Designing a minibinder against a bacterial DUF86 protein

An arginine on a helix of the target, a bacterial DUF86 domain-containing protein, offers a binder both a charged tip and a long, greasy stem. Around it lie histidines, a nonpolar patch and a cluster of glutamates.

The target sequence: MADIPERDAALLLDMLLAARDALEFTDGLTKERFLSSRLHQNAIIRSLEVIGEAAGRVSTESTSTLPVIPWRAVTGMRHRLIHGYATVDLEMVWEVVNEEIAPLIDILEPLVPADDDTDE

The starting binder, 92 residues long: MKELVREMRELFKKSEKARELFIRILKERGYSKVKVDVEGEYVFVDLKTPEGRYYFLAVDPDDDEGVLSEIKDAEKVLKRFIEEAKELEREV

Predicted starting complex, target first:
């Protein structure tokens, strides 16, 4: 019964694409390499910030119909990264990417309109 | 509830022992990866719930969706924390 406005659907797509980017950037990467690689840290953290930015812009009408999405977790993470980047636990960031992002993608994929034309 | 969050925030800013106490209380309740950070005027509680979800929560009495939103029985937990933290101050 979710009649998701077009703008909110676009925001859900932004979340999905950024989540896919975050996983792509971890492909073949060990925790040890992540912790020693500012390049990977910046790319992954930026992706997490984009997820939270898009999530924060989704209307209350839509978020109230989608409680399965952990809205507070994703927006809270952006708030933490923006205001406390220097003190954030990079090991915990790594764990979030490896444990939370794939389930988020699984939740988001059926919510994105099927006319999002993929080559498959 | 705002009053309890305000007291909690002040205890975290003043006392490393209070931060350690709160972490212990949450770990007893099945939370893991619990960390309390003070960064200037920002106070954060980072945690992993027993269900396995990570949260980064502000400790802010004006944030209805902050630290108490993801803690089960939050009022009880916070009242216990404040009582025990005050006992620590007396047991010098």

That arginine is the target's Arg80, and the binder meets it with a beta sheet. All structures and binding outcomes here are computational estimates, and none has been measured. Every mutation is in the binder, and each variant is compared with the parent sequence, the best design up to that point.

What comes of changing arginine 53 to histidine, tyrosine 54 to methionine and leucine 57 to valine, all on strand 3? Arg53 pairs with the target's Glu100, Tyr54 hydrogen-bonds to its glutamate cluster, and Leu57 grazes its Arg72. Computed binding goes down. The complex cannot be modelled reliably, so lost polar contacts are only a plausible cause.

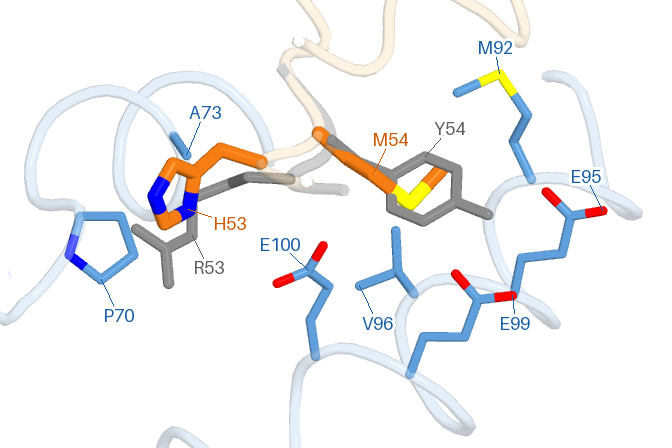
Tyrosine 54 to methionine and arginine 53 to histidine, with old side chains gray, new ones orange, and target residues including Pro70, Glu95 and Glu100 blue. Each close-up shows one of several predicted models, with close polar atoms joined by dashes; the text goes by what most predictions agree on, which may be fewer bonds.

How about phenylalanine 56 to tyrosine? This strand 3 ring nestles among the target's Met77, Arg80, Met92 and Val96. The mutation is expected to hurt badly. No dependable structure emerges, but burying a hydroxyl in such greasy surroundings is probably costly.

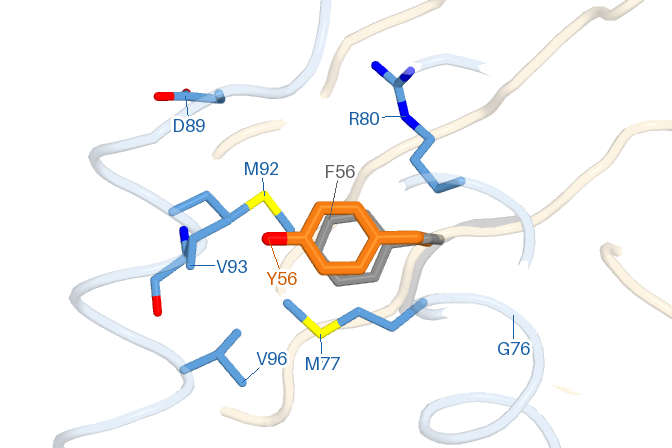
Phenylalanine 56 to tyrosine, among target Met77, Arg80, Met92 and Val96.

What does tyrosine 54 to glutamine do? The tyrosine rests against the target's Met92 and Val96 while hydrogen-bonding to its Glu95 and Glu99. Computed binding falls. Glutamine's placement is uncertain; it can hydrogen-bond, but may be a poor substitute for a flat ring.

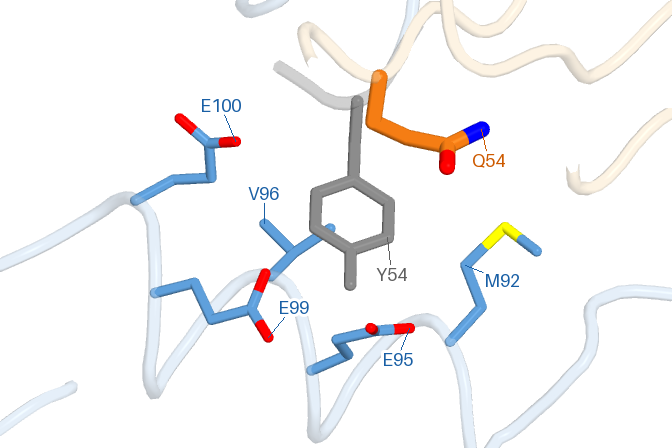
Tyrosine 54 to glutamine, beside target Met92, Glu95, Val96 and Glu99.

And tyrosine 54 to arginine, with phenylalanine 44 to methionine? Tyr54 faces the glutamates, while Phe44 on strand 2 covers the target's His79, Arg80 and His83. The pair is expected to hurt. The new contacts are unclear, though a complementary charge may not repay the loss of two rings.

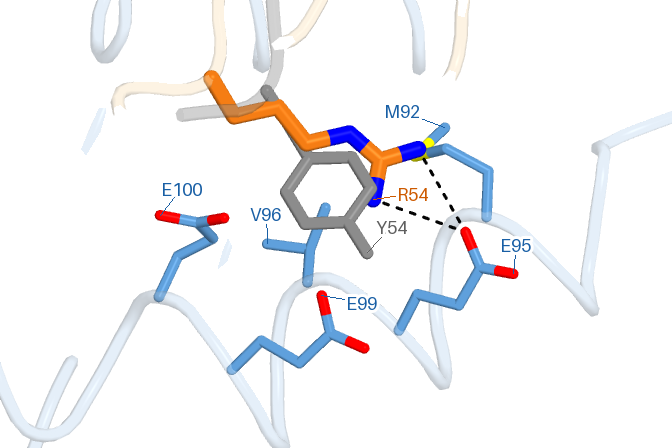
Tyrosine 54 to arginine, near target Glu95, Glu99 and Glu100.

What follows from phenylalanine 56 to threonine plus glutamate 70 to phenylalanine? Phe56 occupies the nonpolar patch, and Glu70, in a loop, forms a salt bridge with the target's Arg72. Computed binding drops, leaving no trustworthy arrangement. Either lost bulk or lost charge could be responsible.

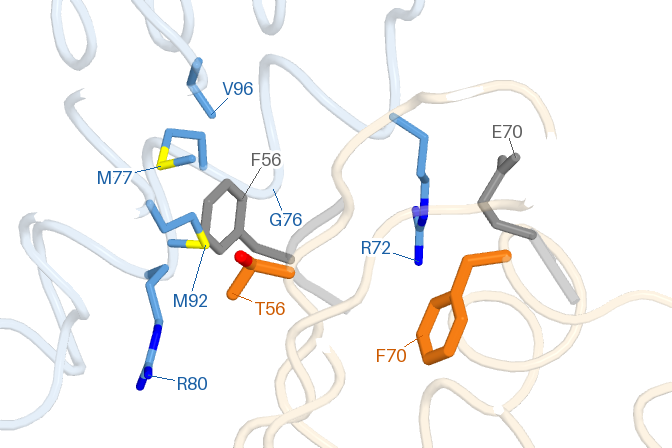
Phenylalanine 56 to threonine and glutamate 70 to phenylalanine, with target Arg72, Met77 and Met92.

How do arginine 53 to methionine and glutamate 70 to aspartate fare? The originals form salt bridges with the target's Glu100 and Arg72, respectively. Computed binding goes down. The geometry is unresolved, but methionine has no charge and aspartate may fall short of its partner.

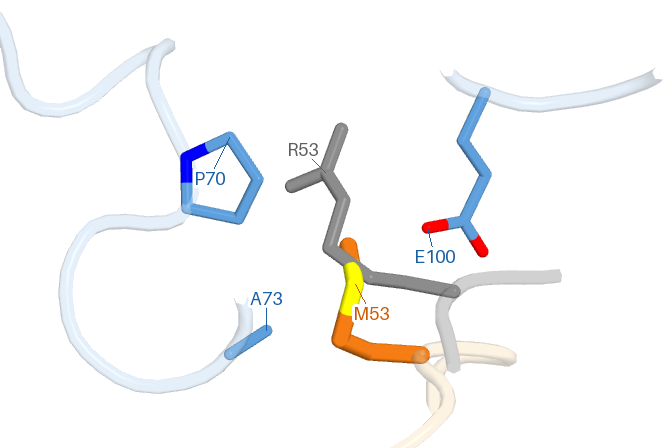
Arginine 53 to methionine, beside target Pro70, Ala73 and Glu100.

What about lysine 35 to arginine, tyrosine 42 to arginine and glutamate 65 to glycine? Lys35 on strand 1 brushes the target's Thr87 and Asp89; in the loops, Tyr42 meets its His79 and His83, and Glu65 its Arg72. The combination is expected to hurt. Without a reliable complex, the cause stays open.

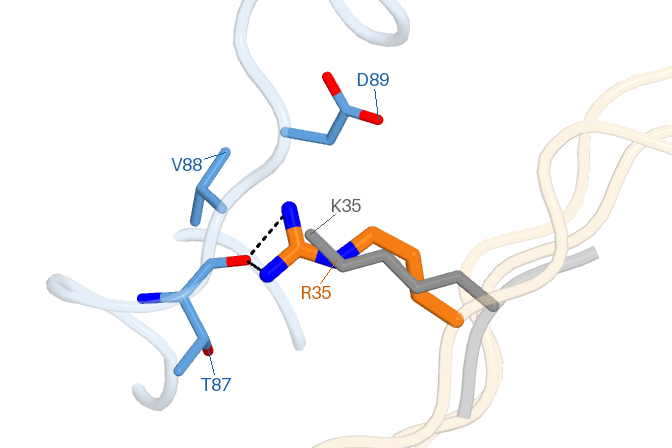
Lysine 35 to arginine, near target Thr87, Val88 and Asp89.

What happens with aspartate 46 to glutamine, arginine 53 to lysine and aspartate 64 to glutamate? Asp46 on strand 2 pairs with the target's Arg80, Arg53 pairs with its Glu100, and loop residue Asp64 has no lasting partner. Computed binding goes down sharply. The contacts cannot be trusted, but removing a charge opposite Arg80 is a reasonable suspect.

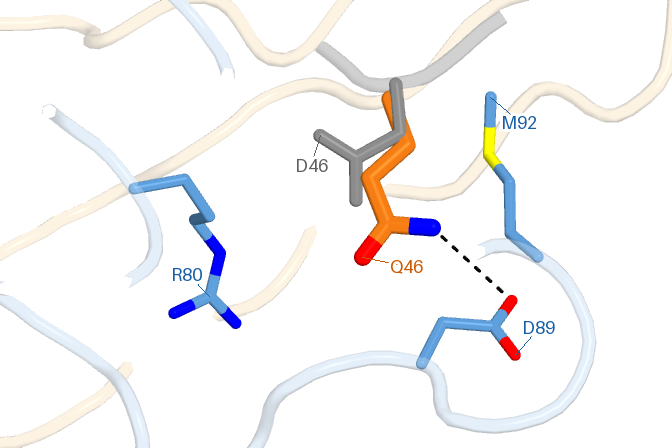
Aspartate 46 to glutamine, with target Arg80, Asp89 and Met92.

What is the effect of phenylalanine 56 to valine? The ring spans the target's Met77, Met92 and Val96 and lies along its Arg80. This swap is expected to hurt. Valine's position is in doubt, but although nonpolar, it is probably too small to cover the patch.

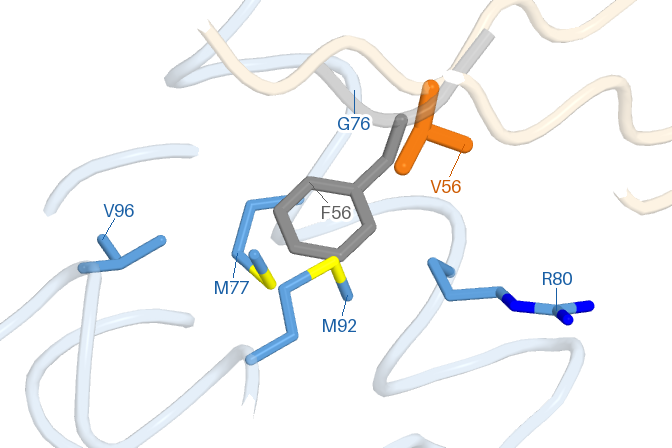
Phenylalanine 56 to valine, among target Met77, Arg80, Met92 and Val96.

Where do phenylalanine 44 to aspartate, leucine 47 to lysine and glycine 52 to aspartate lead? Phe44 lies over the target's Arg80 and nearby histidines, while sheet residues Leu47 and Gly52 skim its Met92 and Glu100, respectively. Computed binding plunges, and no clear arrangement emerges. Losing the ring may matter, or the new charges may disturb the sheet.

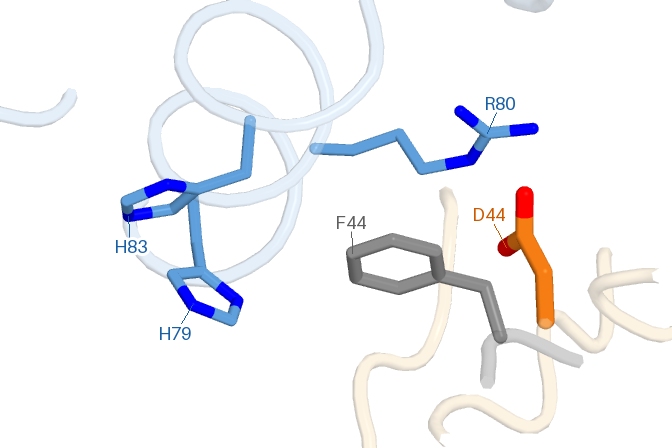
Phenylalanine 44 to aspartate, overlaid on the parent's pose, with target His79, Arg80 and His83.

What about two loop mutations, glutamate 39 to threonine and valine 67 to serine? Glu39 leans on the target's Thr87, and Val67 has no regular partner there. Computed binding goes up, and this variant becomes the parent sequence. Thr39 only brushes Thr87, and Ser67 just reaches the target's Arg72, contacts too light to explain the gain.

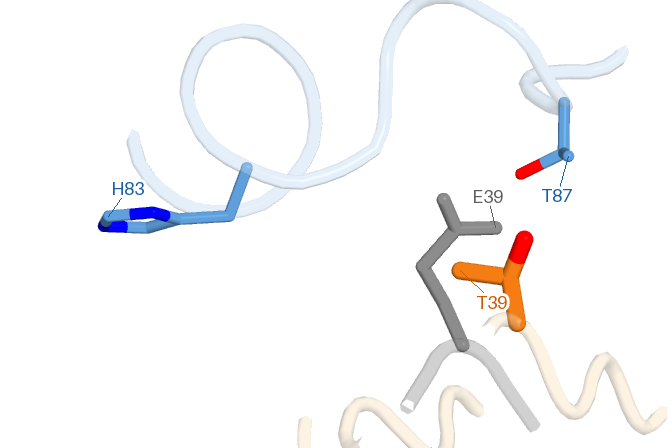
Glutamate 39 to threonine, near target His83 and Thr87.

How do lysine 33 to methionine, lysine 48 to threonine and serine 67 to leucine turn out? Lys33, in a loop, and Lys48, on strand 2, form salt bridges with the target's Glu95 and Glu99, respectively, while Ser67 grazes its Arg72. The trio is expected to hurt severely. The modelled complex is unreliable, but stripping two positive charges from beside the glutamates is a likely contributor.

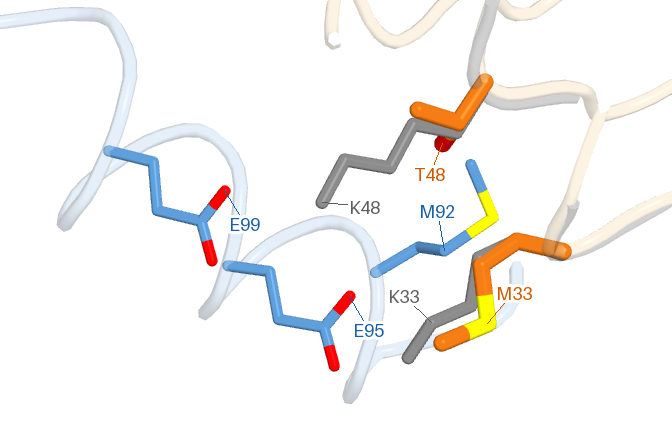
Lysine 33 to methionine and lysine 48 to threonine, overlaid on the parent's pose, with target Met92, Glu95 and Glu99.

And threonine 39 to aspartate, tyrosine 42 to arginine and aspartate 46 to tryptophan? Thr39 skims the target's Thr87, Tyr42 hydrogen-bonds to its His83, and Asp46 pairs with its Arg80. Computed binding falls steeply. The new contacts cannot be pinned down, though tryptophan forfeits the salt bridge and may crowd the interface.

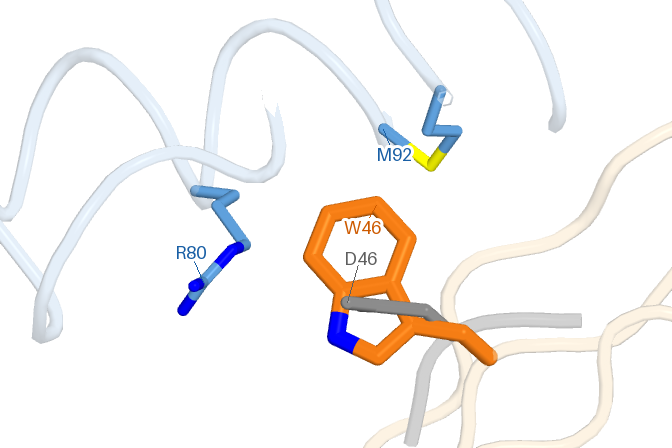
Aspartate 46 to tryptophan, beside target Arg80 and Met92.

What results from lysine 27 to glutamate, tyrosine 42 to isoleucine and leucine 47 to valine? Lys27 on helix 2 makes no consistent contact, Tyr42 hydrogen-bonds to the target's His83, and Leu47 grazes its Met92. Computed binding goes down. Ile42 rests against the target's His79 and His83 without the hydrogen bond, which may explain the decline, as contacts at the other two positions are unchanged. The binder's Lys35 also trades a hydrogen bond to the target's Thr87 backbone for a salt bridge with its Asp89.

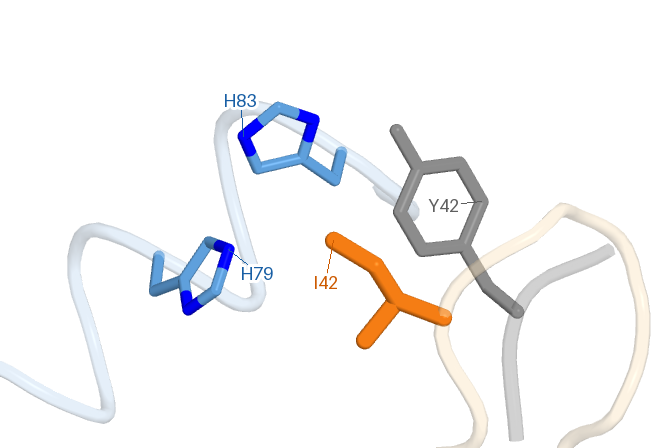
Tyrosine 42 to isoleucine, beside target His79 and His83.

What does arginine 53 to tyrosine do? The arginine lies across the target's Pro70 and Ala73 and pairs with its Glu100. The mutation is expected to hurt. Tyr53 touches Glu100 but cannot form a salt bridge, and elsewhere the binder loses polar links to the target's Glu95 and His83. New contacts from the binder's Tyr55 and Phe56 apparently do not compensate.

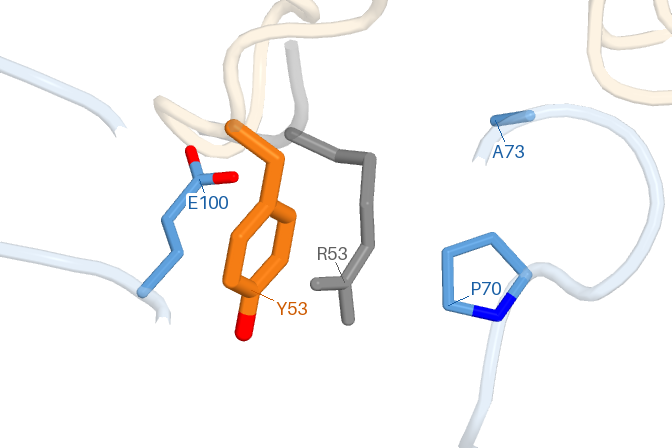
Arginine 53 to tyrosine, with target Pro70, Ala73 and Glu100.

How about tyrosine 42 to arginine, phenylalanine 44 to tryptophan and tyrosine 54 to histidine? Tyr42 hydrogen-bonds to the target's His83, Phe44 covers its Arg80 and His83, and Tyr54 spans the nonpolar patch and the glutamates. Together they are expected to help, and all three join the parent sequence. Arg42 keeps the His83 hydrogen bond, while Trp44 extends to the target's His79 and Gly84. His54 still lies on the target's Met92 and Val96, hydrogen-bonding to its Glu95 and Glu100. The binder's Lys48 gains a salt bridge with Glu95, and its Asp63 and Glu65 reach His79. Broader coverage may be the reason, but no single mutation can take the credit.

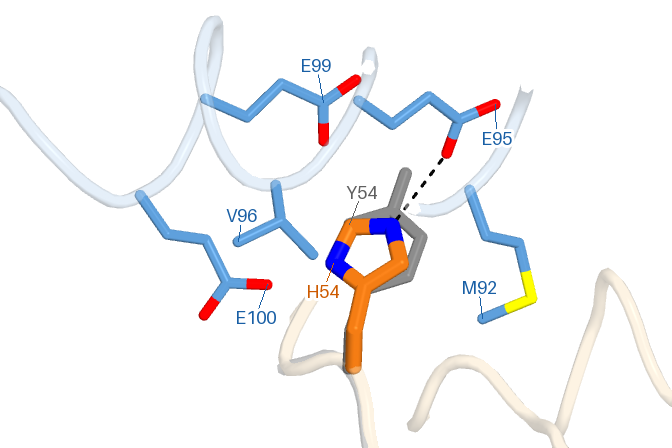
Tyrosine 54 to histidine, among target Met92, Glu95, Val96 and Glu100.

What happens with aspartate 63 to alanine? This loop aspartate touches and hydrogen-bonds to the target's His79. Computed binding goes up, and the mutation is kept. Ala63 has no lasting contact, and the binder's Glu65 moves from His79 to the target's Thr75. The loop may settle more comfortably, but the contacts do not clearly explain the gain.

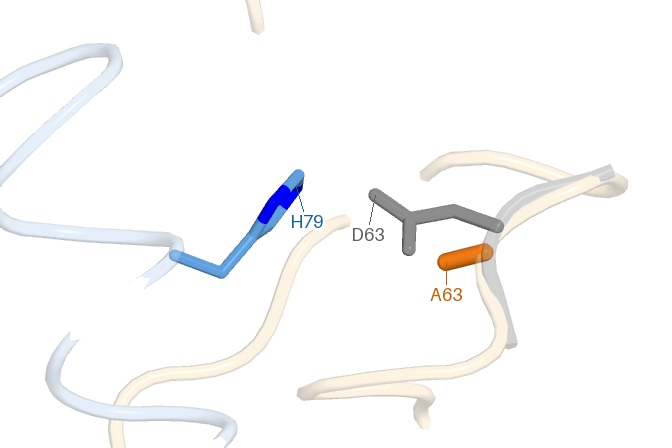
Aspartate 63 to alanine, near target His79.

The best design overall carries Thr39, Arg42, Trp44, His54, Ala63 and Ser67. Its computed binding is far above that of the start, and its interface is modelled with confidence.

The final sequence: MKELVREMRELFKKSEKARELFIRILKERGYSKVKVDVTGERVWVDLKTPEGRHYFLAVDPDADEGSLSEIKDAEKVLKRFIEEAKELEREV

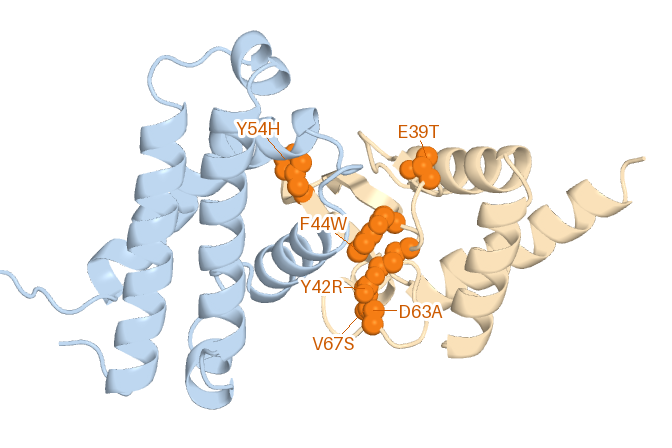
The whole final complex, with the target pale blue, the binder pale orange, and side chains that differ from the start as orange spheres.

The predictions favor a binder sheet with three aromatic side chains. Position 56 needs a large, nonpolar ring against the target's Met77, Met92 and Val96: phenylalanine outranks both tyrosine and valine. Position 54 suits a ring that can also hydrogen-bond to the glutamates, either histidine or tyrosine. At position 44, tryptophan or phenylalanine covers the target's Arg80 and neighboring histidines.

Around these rings, the models favor complementary charges. The binder's Asp37 and Asp46 face the target's Arg80, its Glu70 faces the target's Arg72, and its Lys33, Lys48 and Arg53 meet the glutamate cluster. Position 42 appears to prefer a hydrogen-bond partner for the target's His83, while alanine does better than aspartate at 63, so not every polar contact is worth keeping. The changes to avoid, some seen only in combinations, are shrinking Phe56 or giving it a hydroxyl, removing the rings at 44 and 54, and neutralizing the charges that face the target's arginines and glutamates.